# Shaping a minibinder against an EthD domain-containing protein

The target is an EthD domain-containing protein from Agaricomycetidae.

Target sequence: MFQTVLTHPPLHSQLPSRAMSIRTDRVRLAGFLKKKQDLTTEEFLSYWLNNHGKLFSSLEIVKKNLLKYEQCHPSATAAGSLGQFIPLANWDGMVIFEGESYEKIMEVFTSTEYLNTAVPDEKNFLDREATQFLALDIATIHLQNGSQGLASL

Starting binder: SLASILKKMLERMKELRAKSSGKDAEKLDKAIEKTQEVLDDYIAKGGNSPEEDAEAVTKFLNIFPKYYVAQ

Predicted starting complex, target first:
């Protein structure tokens, strides 16, 4: 009785899987942090979040240039329980910075604001000599919720 | 440009070096040497590509926390 109508294109079901590619809309810098030796893990994580995090995110160059600033705190329960049985990552925290380009990210870390405020503050909680950084390309292979704020900004 | 950012950081490190002595001066000498190498390599490769920017940024940010001493 009802005929199949062929005039309604499905939005996404007709598109082929696109080839895997490196994103061109942003770049990522990862930091792998080591704490100052005289701090406990709890002291390090608390200072990093509550003191340094507030300071760094308050910088105008950070607000202007960074698309993302995330601190990744090791889970205390998982790290404590699993460390007895399996090797775990050899760092005390991980940080993610994203920007439209590596130039935009570098402007943050070479800015007068950063050098005069954040760098002295890092000496309060961070082993700066042991902390390492790596610039990363991003390939988004799966994104469950495609409606997040990805508008070009 | 990333090259101009690295040049400005080199100038700042040289200014700090001129005011430094002892162990701090030795660290700044190494920071200057290694940062100059990053800049020279970046320029020689042409610069201004995401791949070369990523390399230069990674090199510099692993030098800077280890050797940069603010007086």

All structures and effects on binding described here come from computer prediction, not laboratory measurement.

## Helices 1 and 3 around the target's M106 and T110

If we introduce I5->L, R12->Y and L61->M into the binder, we see tighter predicted binding. On helix 1, L5 keeps the target's M106 and trades E103 and T110 for E107, while Y12 rests on target L115 as arginine did. On helix 3, flexible M61 meets the same greasy target cluster as leucine: L29, M106, F109 and F133. The binder's K8 and P65 also gain hydrogen bonds. No single change can take the credit, and all three carry forward in the current lead.

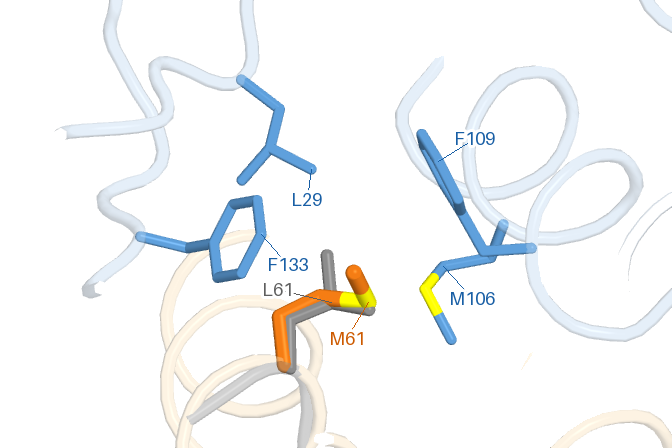
L61->M among target L29, M106, F109 and F133, with the old side chain gray, the new one orange and the target's residues blue. Throughout, dashed lines are the polar contacts of just the one model drawn; the text goes by what most predictions agree on, which may be fewer bonds.

A change is made to helix 1: L2->G. The predicted outcome is a steep decline in binding. Leucine lies against the target's M106, whereas glycine only grazes target E103, and the binder's M61 loses M106 too. Removing the side chain probably loosens the nonpolar packing around that methionine. L2 stays.

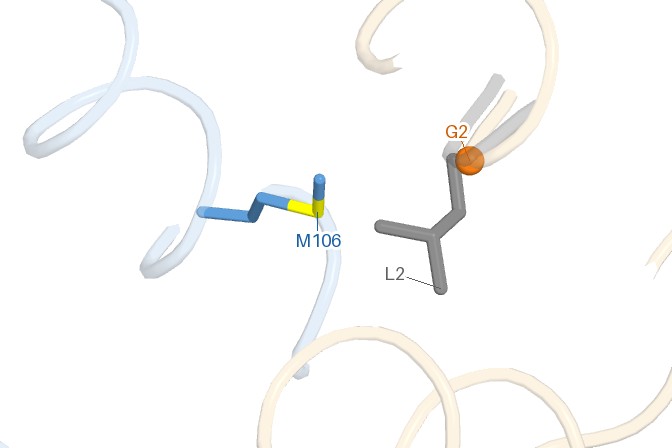
L2->G beside the target's M106.

Once K8->I, D53->E and A54->L are in the sequence, predicted affinity is lower. On helix 3, E53 and L54 still touch the target's Y102, and L54 also reaches its A135 and L136. On helix 1, isoleucine cannot make lysine's hydrogen bond to the backbone of target T110. That loss or the added bulk could be responsible, and all three changes are dropped.

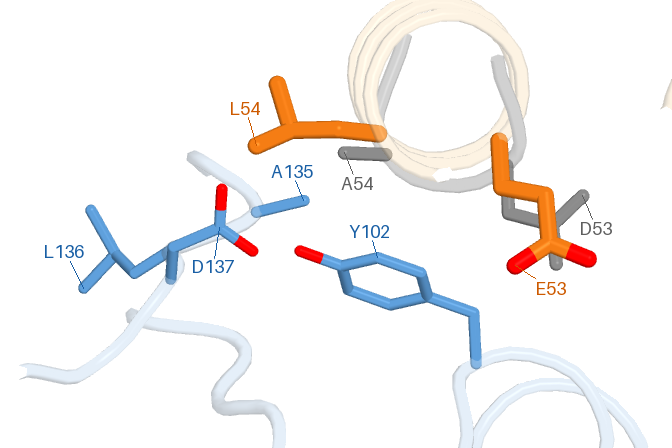
A54->L and D53->E near target Y102, A135, L136 and D137.

If the current lead is edited by M9->K, D53->V and V69->D, it is expected to bind far less strongly. M9 on helix 1 covers the target's T110 and L115, which lysine only skims, plausibly because a charge suits this patch poorly. V53 keeps target Y102, and D69, in the binder's tail, gains a salt bridge to target R128. Meanwhile, binder S1 and K27 lose their polar links to target E103 and E129. The cause is not isolated, and the set is discarded.

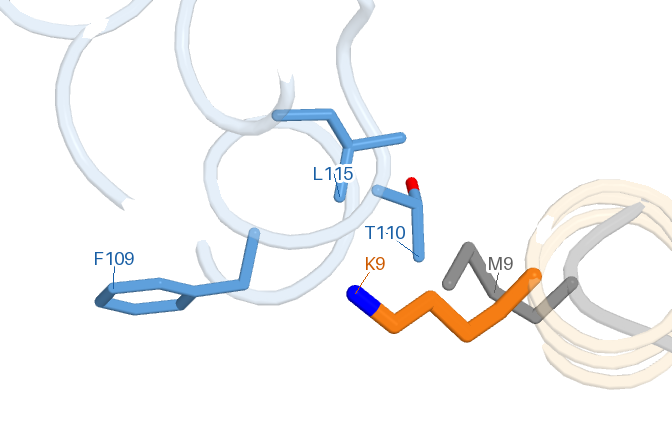
M9->K facing target F109, T110 and L115.

If we introduce M9->W alone, we see looser binding in the model. Tryptophan still meets the target's T110 and L115, but the binder's K8 hydrogen bond and K27 salt bridge disappear. A rigid double ring may shift the helices where a pliable methionine fits easily. M9 remains.

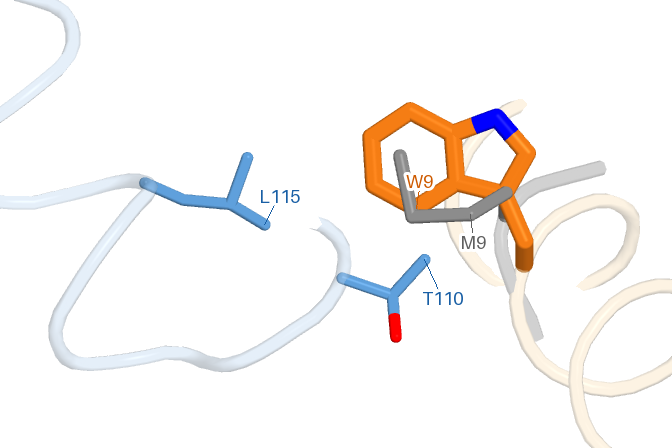
M9->W against target T110 and L115.

## Helix 3 and the surface around the target's Y102

The next round makes one change, P50->Q, and the predicted outcome is an improvement. Proline, at the start of helix 3, hardly reaches the target's Y102. Glutamine settles against target V27 and Y102 and hydrogen bonds to the target's D137 and R23 backbone. Its length and amide tip seem well matched to this polar rim. Q50 joins the current lead.

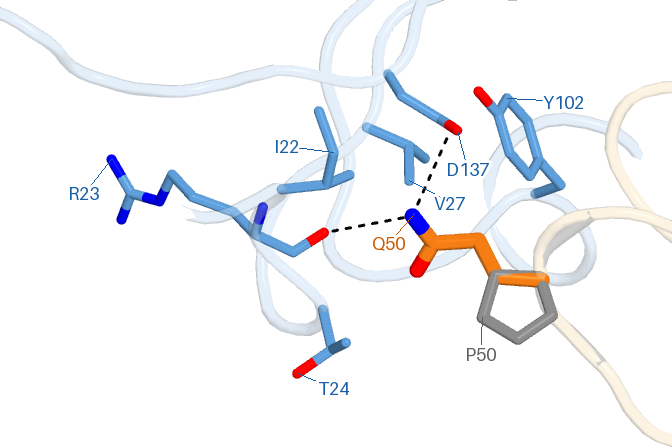
P50->Q with target R23, V27, Y102 and D137.

Once F60->K is in the sequence, computed affinity is much lower. F60 sits midway along helix 3, against the target's M106. The lysine variant cannot be placed reliably on the target, so there are no new contacts to read. A likely explanation is the cost of putting a charge where an aromatic ring meets a nonpolar surface. F60 is retained.

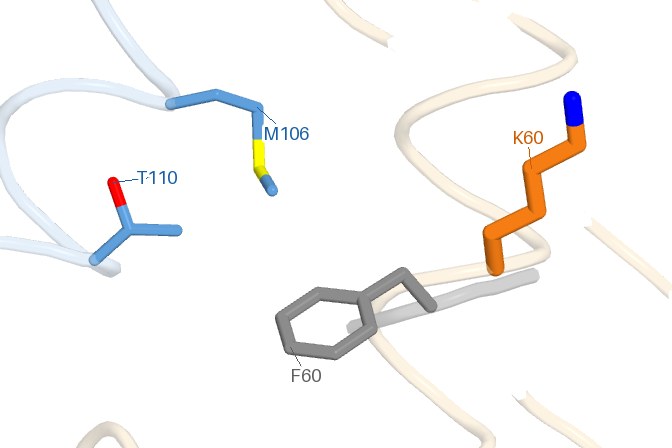
F60->K near target M106 and T110, with the variant laid onto the earlier design's pose.

Edited by L5->Y, M9->T and Q50->S, the binder is predicted to hold the target less strongly. Y5 gains a hydrogen bond to the target's E107 but leaves its M106, and the shorter T9 no longer reaches target L115. Serine gives up glutamine's hydrogen bonds to target R23 and D137. Any of these losses could matter, and the current lead stands.

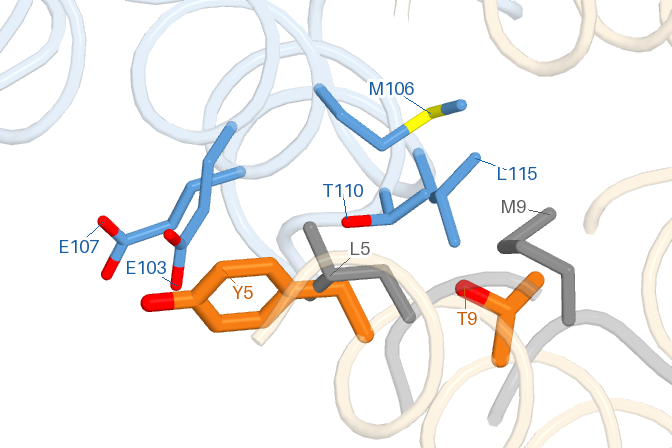
L5->Y and M9->T along target E103, M106, E107, T110 and L115.

If we introduce V57->A on helix 3, we see roughly steady predicted binding. Valine touches the target's Y102 and M106, while alanine keeps only M106. The Y102 contact appears dispensable here, perhaps because the binder's Q50, D53 and A54 already meet that ring. With nothing gained, V57 stays.

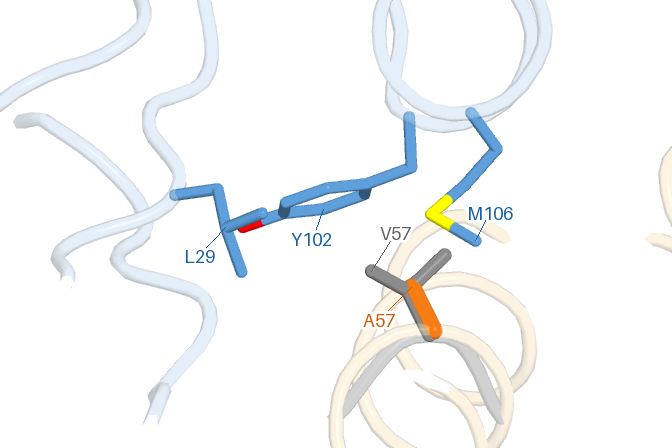
V57->A beside target L29, Y102 and M106.

## The binder's tail and the surface around the target's L115 and R128

A change is made to the binder's tail: A70->Q. The computed outcome is essentially no change in binding. Alanine's backbone hydrogen bonds to the target's K123, whereas glutamine only brushes that residue. A bond so near the end of the chain probably contributes little. The current lead keeps A70.

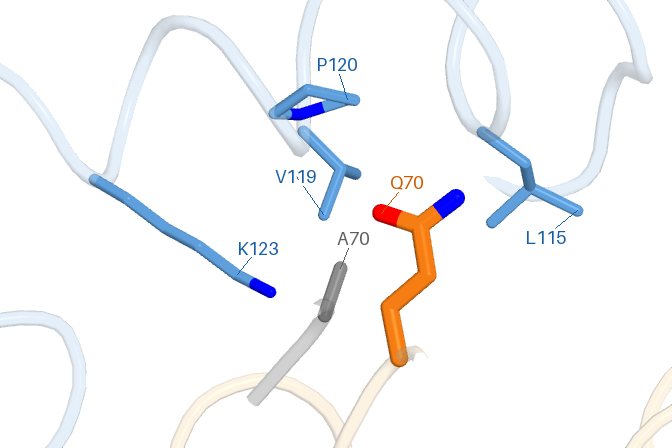
A70->Q near target L115, V119, P120 and K123.

Once P65->F is in the sequence, predicted affinity is higher. Proline, late in helix 3, touches only the target's R128. Phenylalanine spreads across target E122, R128, T131 and F133, and the neighboring binder residue F64 gains target Y114 and V119. The ring seems to fill space that proline leaves empty, outweighing contacts lost by the binder's K66 and Y68. F65 is carried forward.

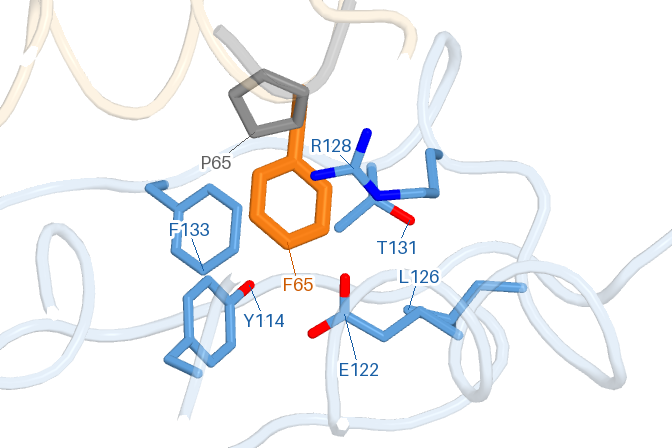
P65->F among target E122, R128, T131 and F133.

If this binder is edited by Y12->R, E52->L and F64->Y, it is expected to bind less strongly. R12 and Y64 hydrogen bond to the target backbone at T110 and F109, respectively, and position 52 makes no lasting contact either way. However, binder positions 64 and 68 lose target V119, and binder M9 loses target L115. The new bonds may not repay the lost nonpolar packing. None of the three is kept.

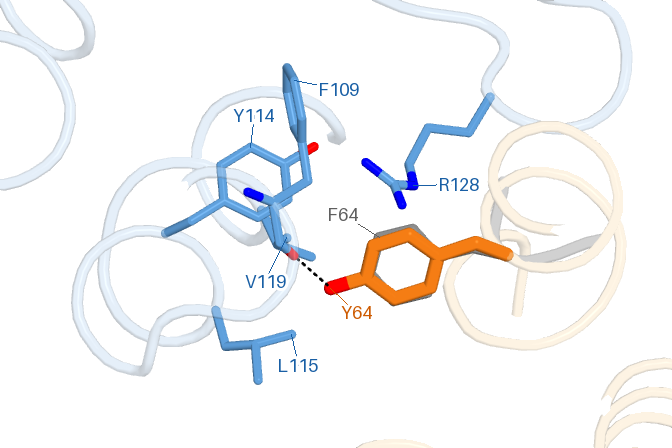
F64->Y with target F109, Y114, L115 and V119.

If we introduce K8->T on helix 1, modelled binding holds about steady. In the current lead, K8 no longer has its earlier hydrogen bond to target T110, and threonine finds no stable partner either. There seems to be little at stake here, and K8 stays.

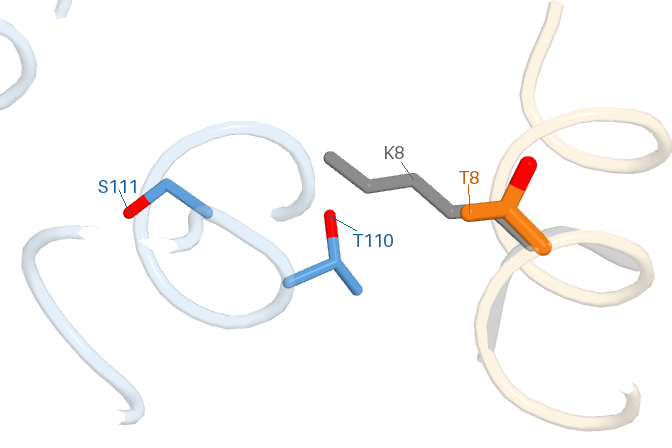
K8->T near target T110 and S111.

The next change is Y68->V, in the tail, and the predicted outcome is about the same binding. Tyrosine leans on the target's V119, while valine instead makes a backbone hydrogen bond to target R128. Binder F64 also loses target Y114. The gains and losses may simply cancel, and Y68 remains.

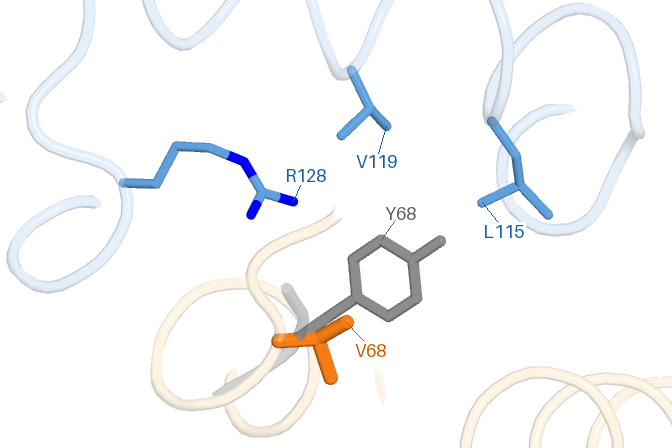
Y68->V beside target L115, V119 and R128.

## The target's nonpolar patches, from Y102 to F133

Once Q50->H, V57->F and F65->Y are in helix 3, computed affinity is practically unchanged. H50 keeps a hydrogen bond to the target's D137 but loses the one to its R23. F57 extends to target L29 and I105, and Y65 preserves phenylalanine's contacts while adding hydrogen bonds to target Y114 and E122. The changes could each be neutral or could offset one another. The current lead stands.

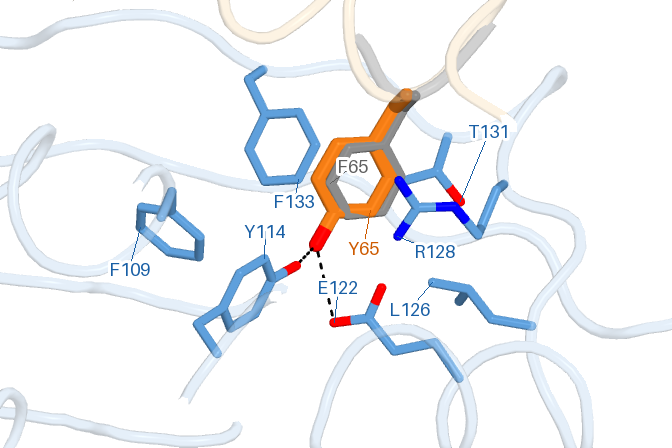
F65->Y among target Y114, E122, R128, T131 and F133.

Edited by V57->Y alone, the binder is predicted to bind less strongly. Tyrosine keeps the target's Y102 and M106 and adds its L29 and I105, just as phenylalanine does, so the contacts do not explain the decline. Burying a hydroxyl among nonpolar residues is one possible cost, and crowding is another. The change is dropped.

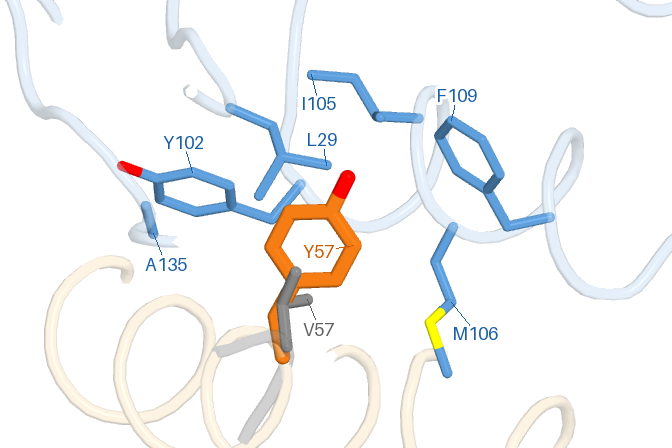
V57->Y against target L29, Y102, I105 and M106.

If we introduce L2->I on helix 1, we see much the same predicted binding. Isoleucine preserves leucine's contact with the target's M106 and also touches its E103. Set beside the glycine round, this suggests that nonpolar bulk matters here more than exact shape. L2 stays.

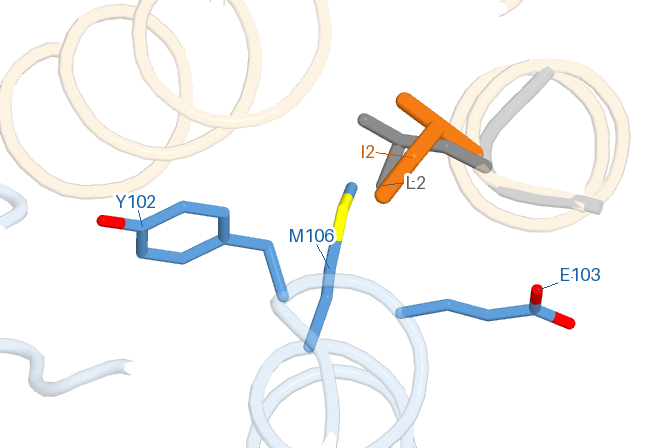
L2->I beside target Y102, E103 and M106.

Three changes are made together: S1->Y, V57->M and F64->W. The modelled outcome is a decline in binding. Position 1 keeps its hydrogen bond to target E103, which uses the binder's backbone, and M57 adds target L29 and I105. W64 holds target L115 but loses Y114 and V119, hinting that the larger ring fits poorly, though its effect is not isolated. All three are set aside.

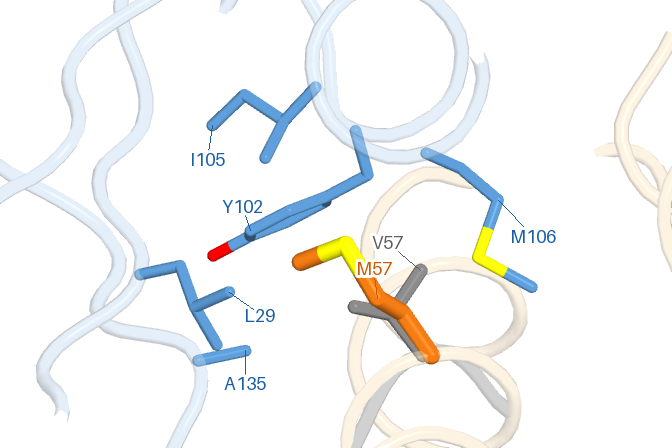
V57->M with target L29, Y102, I105 and M106.

Once F65->W is in the sequence, predicted affinity is lower. Tryptophan leaves the target's E122, reaches its L126 and hydrogen bonds to its Y114 and R128. Farther away, binder M9 and Y12 both lose target L115, and the salt bridge to target E129 passes from binder K27 to K66. The bigger ring may gain local contacts at the expense of helix 1's fit. F65 is kept.

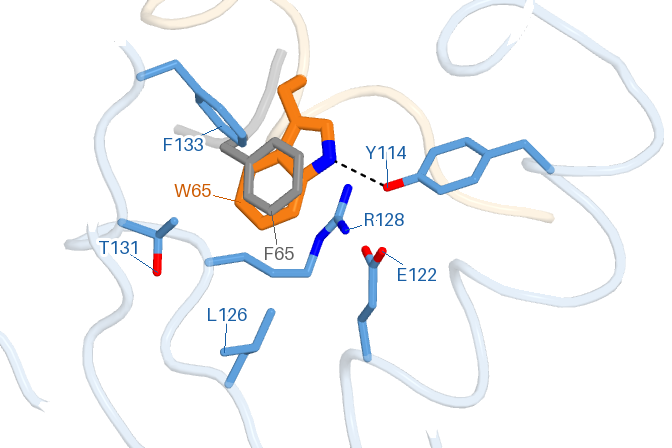
F65->W among target Y114, L126, R128, T131 and F133.

## The whole interface

The best design overall carries I5->L, R12->Y, P50->Q, L61->M and P65->F. It is predicted to bind far better than the starting binder, and its interface is modelled with confidence.

Final binder: SLASLLKKMLEYMKELRAKSSGKDAEKLDKAIEKTQEVLDDYIAKGGNSQEEDAEAVTKFMNIFFKYYVAQ

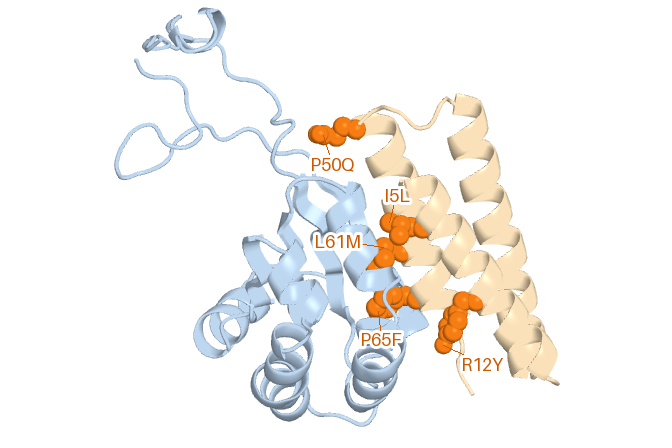
The final complex, with the target pale blue, the binder pale orange and the side chains that differ from the start as orange spheres.

The predictions favor a largely nonpolar face built from two binder helices. On helix 1, that means leucine or isoleucine at position 2 against the target's M106, and a flexible methionine at 9 across its T110 and L115. On helix 3, it means F60 on target M106, M61 in the target's L29, F109 and F133 cluster, and F64 against its Y114, L115 and V119. The binder's L5, Y12 and M61 are supported only as a group.

The clearest individual gains lie at the ends of helix 3. Position 50 favors glutamine, long and polar enough to hydrogen bond to the target's R23 backbone and D137. Position 65 favors a single aromatic ring beside target R128 and F133. Between them, binder T58 and N62 hydrogen bond to the target's strand backbone at A135 and F133, although no round tests them.

The predictions argue against glycine at binder position 2, lysine at 60 and probably at 9, tryptophan at 9 or 65, and tyrosine at 57, where a small nonpolar residue is enough. The single changes at 8, 68 and 70 make little difference. Extra contacts alone are a poor guide: the favored side chains fit their own patch while leaving both helices seated on the target.